Biochemist: The target is a RES domain-containing protein from Desulfosarcinaceae.

Its sequence: MTITAWRIVEKRFAATAFSGEGAKLFGGRWNPPGYSAVYAAESLSLSILELIVHLDEDADIQNFVAIPVSFEESQVIAWPEETLPTHWSILPVADQTQKMGRIWIDEKQSMVLQVPSSIVPQDKNFILNPLHPDFADLKTGKAQSLYIDPRLKKRIQ

The starting minibinder: DEERRERVRRLIREAFRAILDAAGGPDEPLPHLEPYVEALADRILSGKFRSRHFSESMSAATLAALQAIADSVARE

Predicted complex (target, then binder):
Amino acid sequence: MTITAWRIVEKRFAATAFSGEGAKLFGGRWNPPGYSAVYAAESLSLSILELIVHLDEDADIQNFVAIPVSFEESQVIAWPEETLPTHWSILPVADQTQKMGRIWIDEKQSMVLQVPSSIVPQDKNFILNPLHPDFADLKTGKAQSLYIDPRLKKRIQ
Amino acid sequence: DEERRERVRRLIREAFRAILDAAGGPDEPLPHLEPYVEALADRILSGKFRSRHFSESMSAATLAALQAIADSVARE
Repeated sequence: MTITAWRIVEKRFAATAFSGEGAKLFGGRWNPPGYSAVYAAESLSLSILELIVHLDEDADIQNFVAIPVSFEESQVIAWPEETLPTHWSILPVADQTQKMGRIWIDEKQSMVLQVPSSIVPQDKNFILNPLHPDFADLKTGKAQSLYIDPRLKKRIQ
Repeated sequence: DEERRERVRRLIREAFRAILDAAGGPDEPLPHLEPYVEALADRILSGKFRSRHFSESMSAATLAALQAIADSVARE
């Protein structure tokens, strides 16, 4: 079964949205600095929520694009829920979840890792490994302008 | 001015080099580093860098290094 996930980036990063360089430079919840990774949400609506929680009050939504990416369910693994560290969703991001992601990246266990969202824990995000041999099988779609209902902009502060 | 901006770029590059050296990850080129450096320099020089906006998307070490640069620039 084909899964379509969504990645939002600033327009200036659209051409390199799937290189993993951003996560390598900054780290993320599921990768330490030094390790390439690409983050995508299971739905466009989740990707918008993930963006909104981190936006500056005066950010221009027109600076962002959404890019769909598709892969097969058979290319995805997930950790059992009981193996997640206690308090995995803390801020700033936890060393424990970064270490788990590093091992997954280094061992190339799968092309895609399914993780819970810290924003909506019942929903999923996907982490993609650019160094996995199957990464070339990803199917990326056309970058799309974001539409965000003006009522949501009124709540960005 | 451009001299101040280039100094901020250098500080950001030095911070990333130190973080990546300490991390010990795969030895890969970063052919697209400069757009990230420019984006951070823009935020820092305009006074818009806020660590809370990145607490989900950056490691603690990266946040601390970038915050130190932002604080230094704010005191100028």

All structures and effects on binding here are a model's predictions, with nothing measured at the bench. What does the binder change G25K do?

Structural biologist: It gives a far better predicted binder. The loop glycine only grazes the target's G34 and Y35, whereas lysine lies against both and hydrogen-bonds to the G34 backbone. The binder's P29 and L33 also gain backbone hydrogen bonds to the target's K24 and E21, respectively, so the benefit may involve the whole loop settling differently. This becomes the working design.

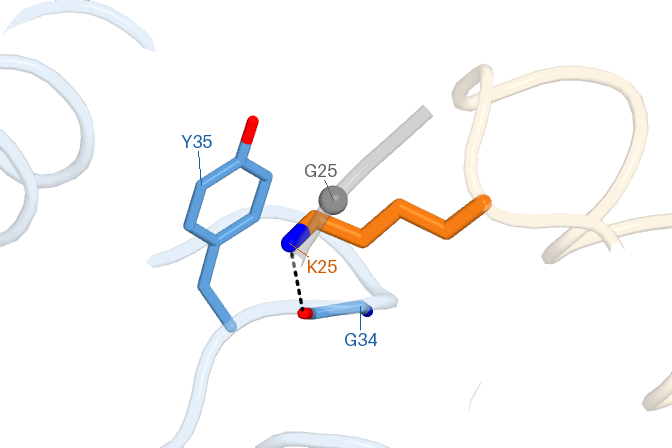
G25K beside the target's G34 and Y35, with the old residue in gray, the new one in orange and target residues in blue. The close-ups each come from a single predicted structure, whose polar contacts are dashed; the text goes by what most predictions agree on, which may be fewer bonds.

Biochemist: What about L33H, in the second helix?

Structural biologist: That candidate scores below the working design. Histidine still touches the target's L25, but the backbone hydrogen bond to the target's E21 goes, as does the one from the binder's P29. A polar ring is probably a poorer partner for a hydrophobic side chain than leucine is.

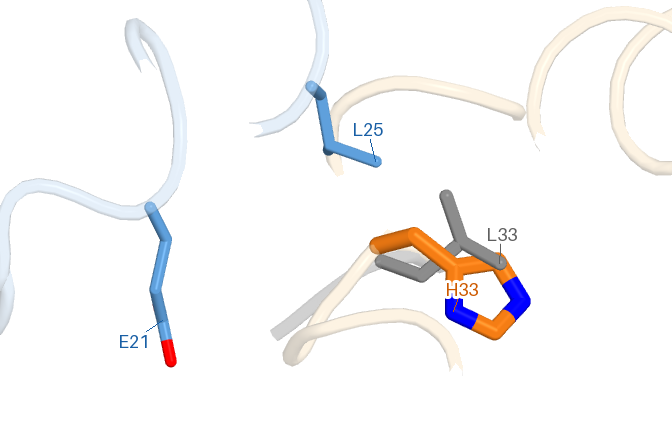
L33H with the target's E21 and L25.

Biochemist: And I19L together with A39Q?

Structural biologist: The pair is predicted to bind worse. In the first helix, I19 rests on the target's P33, while leucine, branched differently, finds no lasting contact. In the second helix, A39 only brushes the target's R12 and F13, while glutamine meets F13 and hydrogen-bonds to the target's E10. The lost proline contact may outweigh those gains, but the two effects can't be separated.

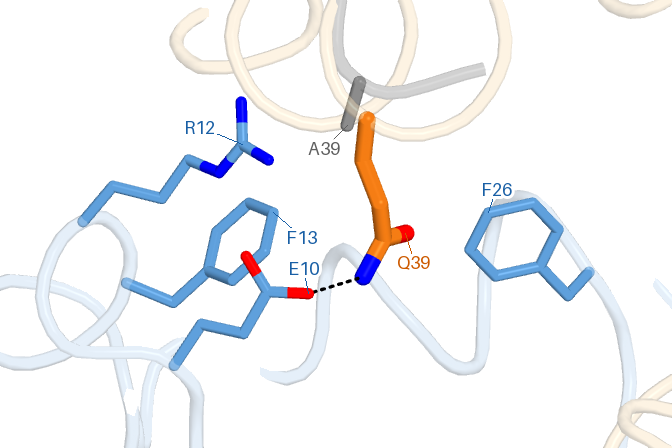
A39Q among the target's E10, R12, F13 and F26.

Biochemist: How do the loop changes P29L and L30D fare?

Structural biologist: Together they are inferior by the score. P29 has a backbone hydrogen bond to the target's K24, whereas leucine there merely skims the target's L25. L30 lies against the target's E21 and L25, and aspartate holds neither. Removing proline may loosen the loop, and E21 may repel a new negative charge; either could contribute.

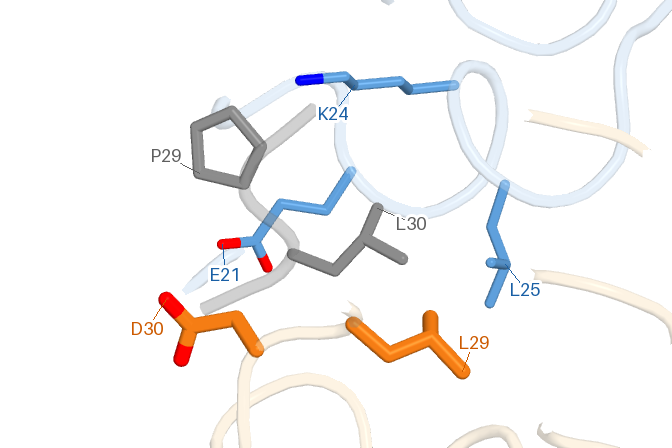
P29L and L30D near the target's E21, K24 and L25.

Biochemist: What happens with Y36D plus E56L?

Structural biologist: That candidate is far less likely to bind, by the model. Y36, in the second helix, nestles among the target's F13, G22, L25 and F26 and hydrogen-bonds to the G22 backbone. E56, in a loop, forms a salt bridge with the target's R29, hydrogen-bonds to its S118 and touches its H54 and L91. The changed binder can't be placed reliably, so its contacts are unknown. Putting a charge into a largely hydrophobic patch looks costly, but polar bonds are removed at the same time.

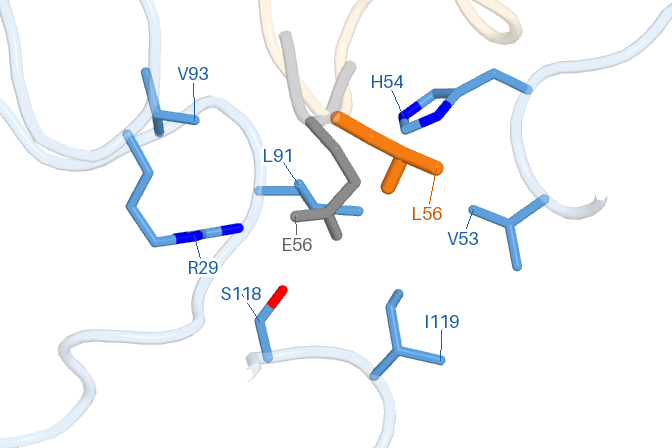
E56L with the target's R29, H54, L91, S118 and nearby residues.

Biochemist: And L40I with E56D?

Structural biologist: This pair is predicted to bind better. Isoleucine, in the second helix, keeps leucine's contact with the target's F26. The shorter aspartate gives up the bonds to the target's R29 and S118, stays against its H54 and L91, and gains a hydrogen bond to H54. The binder's L66 now reaches F26 too. A snugger fit around that ring may help, though this candidate alone can't assign the credit. Both changes join G25K in the working design.

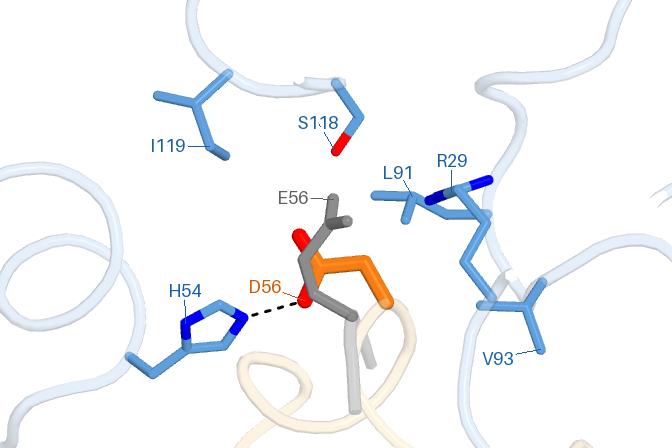
E56D with the target's R29, H54, L91, S118 and nearby residues.

Biochemist: What does H32E do?

Structural biologist: It makes a far poorer predicted binder. The loop histidine sits against the target's T16 and E21, with a backbone hydrogen bond to E21. Glutamate keeps only a faint contact with E21, plausibly because the two acids repel. The binder's K25 also loses its hydrogen bond, suggesting that the disturbance spreads along the loop.

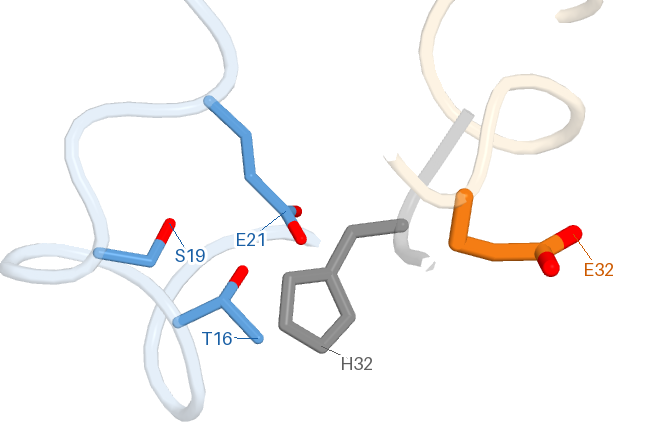
H32E beside the target's T16, S19 and E21.

Biochemist: How about E28K with R43M?

Structural biologist: That combination scores far below the working design. E28, in the loop, has a salt bridge to the target's K24, and R43, in the second helix, has one to the target's D56. Neither replacement stays in touch with the target. With both charge pairs gone at once, their separate costs are unclear.

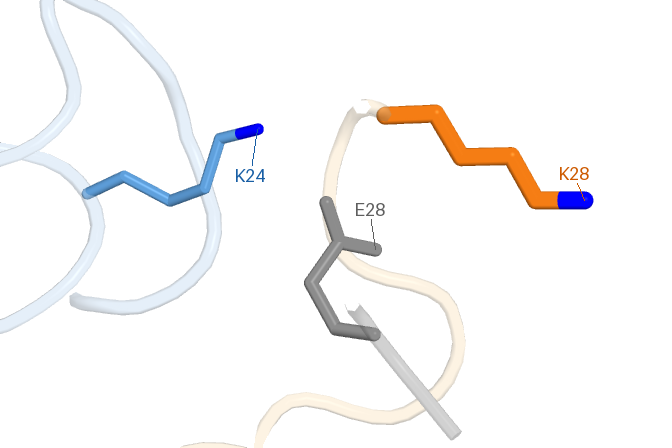
E28K and the target's K24, with the old binder laid onto the new pose.

Biochemist: What comes of H32K plus S55V?

Structural biologist: They are predicted to bind far worse. Lysine touches the target's E21 but lacks histidine's backbone hydrogen bond to it and its contact with the target's T16. Despite the opposite charges, no salt bridge appears. In the other loop, S55 touches the target's P92 and bonds backbone to backbone with its V93. Valine lies against the target's L91 and P92 but loses that bond. Either change could be responsible.

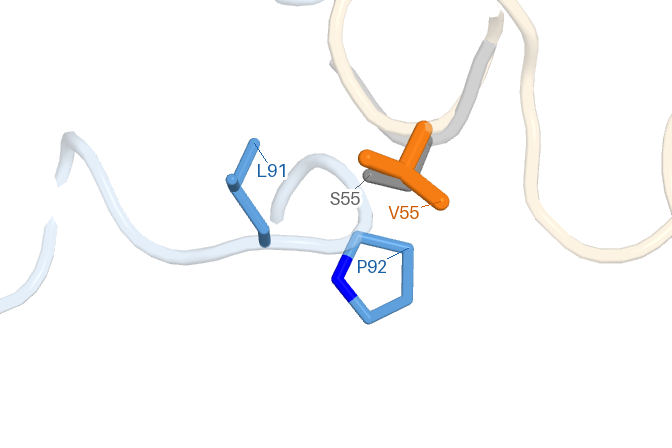
S55V next to the target's L91 and P92.

Biochemist: And E28K by itself?

Structural biologist: It is far inferior by the score, so the damage doesn't require R43M. The salt bridge with the target's K24 disappears, the new lysine finds no stable partner, and the binder's K25, P29 and H32 lose hydrogen bonds. I infer that the charge pair helps anchor this whole loop.

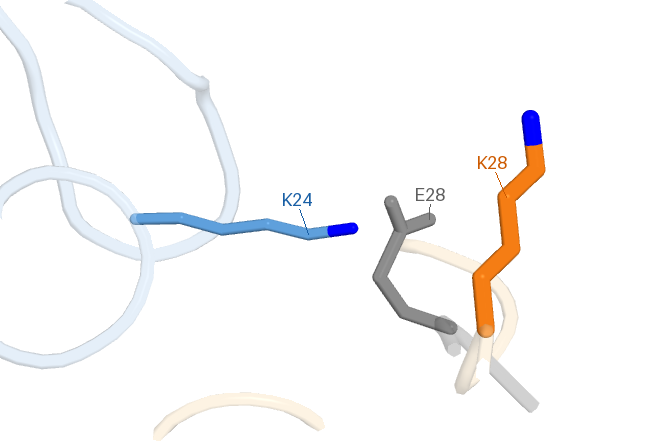
E28K with the target's K24.

Biochemist: What about L66E, in the third helix?

Structural biologist: By the model, that candidate is much less likely to bind. Leucine touches the target's F26 and glutamate doesn't, as one might expect of a carboxylate facing a hydrophobic ring. Backbone hydrogen bonds from the binder's P29, L33 and S55 vanish as well.

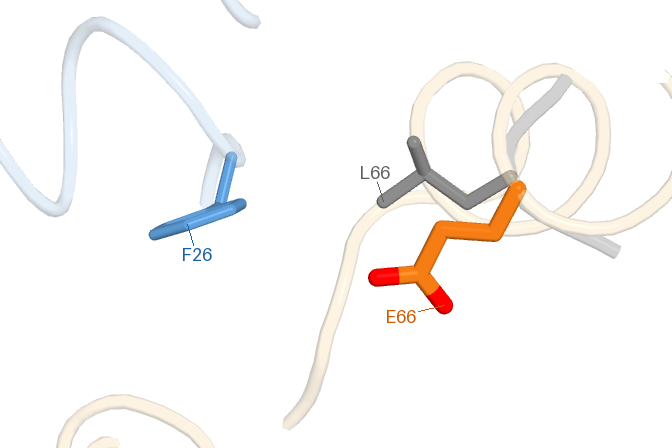
L66E with the target's F26.

Biochemist: How does L20F do, in the first helix?

Structural biologist: It scores far below the working design. Leucine only skirts the target's K24, P33 and G34, while phenylalanine presses against its K24, L25 and G34. Meanwhile the binder's P29 loses its hydrogen bond, and its L30 loses contact with the target's E21 and K24. The larger ring may gain its own contacts by displacing the neighboring loop.

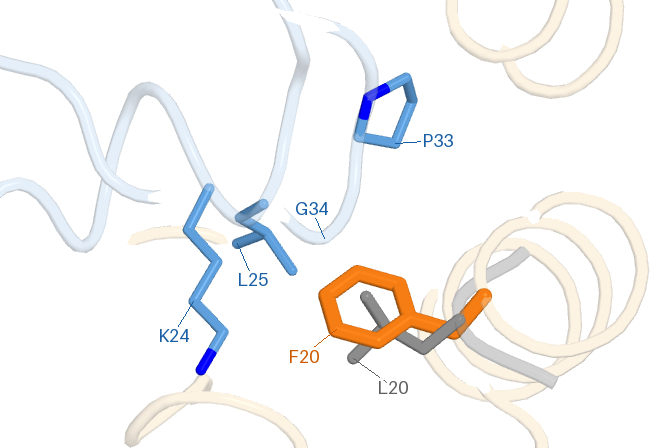
L20F among the target's K24, L25, P33 and G34.

Biochemist: And I19P, next door?

Structural biologist: That is a much poorer predicted binder. Proline touches the target's P33 just as isoleucine does, so that contact doesn't explain it. Proline lacks the backbone hydrogen that a helix uses for bonding and probably distorts this one, which would fit the binder's K25 no longer lying against the target's G34 and Y35.

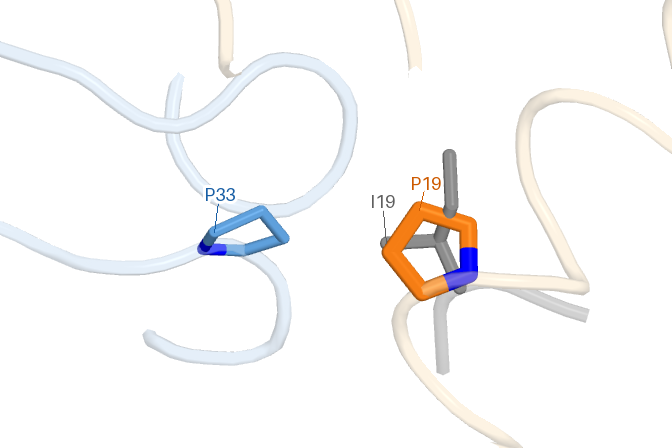
I19P beside the target's P33.

Biochemist: What does P35L do?

Structural biologist: It is superior by the score. Both residues touch the target's F13 from the second helix, and the binder's A39 now settles against the target's R12, although the binder's K25 loses its hydrogen bond. Leucine may cover the aromatic ring better or let the helix relax; the contacts don't say which. P35L enters the working design.

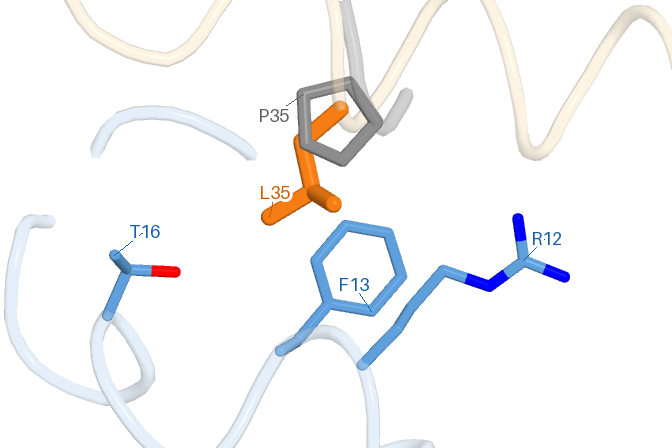
P35L with the target's R12, F13 and T16.

Biochemist: What if D56E restores the binder's original glutamate?

Structural biologist: It scores about level with the working design. Glutamate trades the hydrogen bond to the target's H54 for the earlier bonds to its R29 and S118, while the binder's S55 and S59 each lose a hydrogen bond. Either acid seems to serve, which hints that L40I supplies the gain in the earlier pair, though P35L is now present too. Aspartate stays.

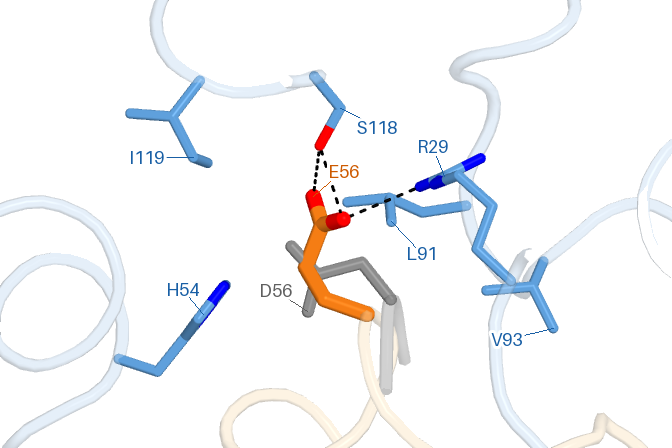
D56E with the target's R29, H54, L91, S118 and nearby residues.

Biochemist: And F16W, in the first helix?

Structural biologist: It is predicted to bind about as well. Tryptophan keeps phenylalanine's contacts with the target's L25 and F26 and adds a hydrogen bond to the L25 backbone. The binder's S59 loses one to the F26 backbone, perhaps offsetting the gain. The working design keeps F16.

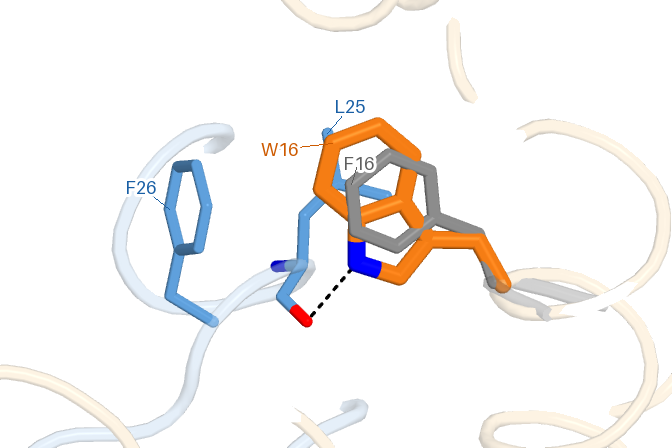
F16W against the target's L25 and F26.

Biochemist: Which design is best overall?

Structural biologist: The one carrying G25K, L40I, E56D and P35L. It is predicted to bind far better than the start, with a confidently modelled interface.

Its sequence: DEERRERVRRLIREAFRAILDAAGKPDEPLPHLELYVEAIADRILSGKFRSRHFSDSMSAATLAALQAIADSVARE

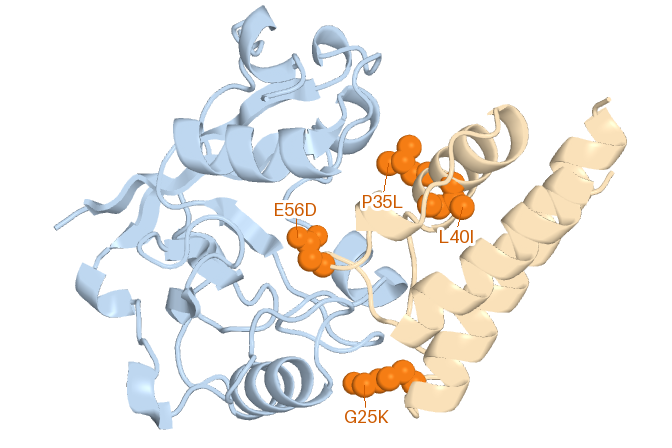
The whole final complex, with the target pale blue, the binder pale orange and side chains that differ from the start as orange spheres.

Biochemist: So what does this target want from a binder?

Structural biologist: The predictions favor hydrophobic cover for the target's F13, L25 and F26. The binder supplies it with aromatic residues at 16 and 36, leucines at 30, 33, 35 and 66, and I40 and M58, while its I19 meets the target's P33.

Around that core, they favor a binder loop with lysine at 25 reaching the target's G34 and Y35, glutamate at 28 pairing with its K24, and histidine at 32 beside its T16 and E21. Binder position 56 accepts either acid, and backbone hydrogen bonds from both loops complete the interface.

They argue against acids at binder positions 32 and 66, a positive charge at 28, histidine at 33, a bulky ring at 20 and proline at 19. An added contact seems worth having only if the rest of the interface stays seated.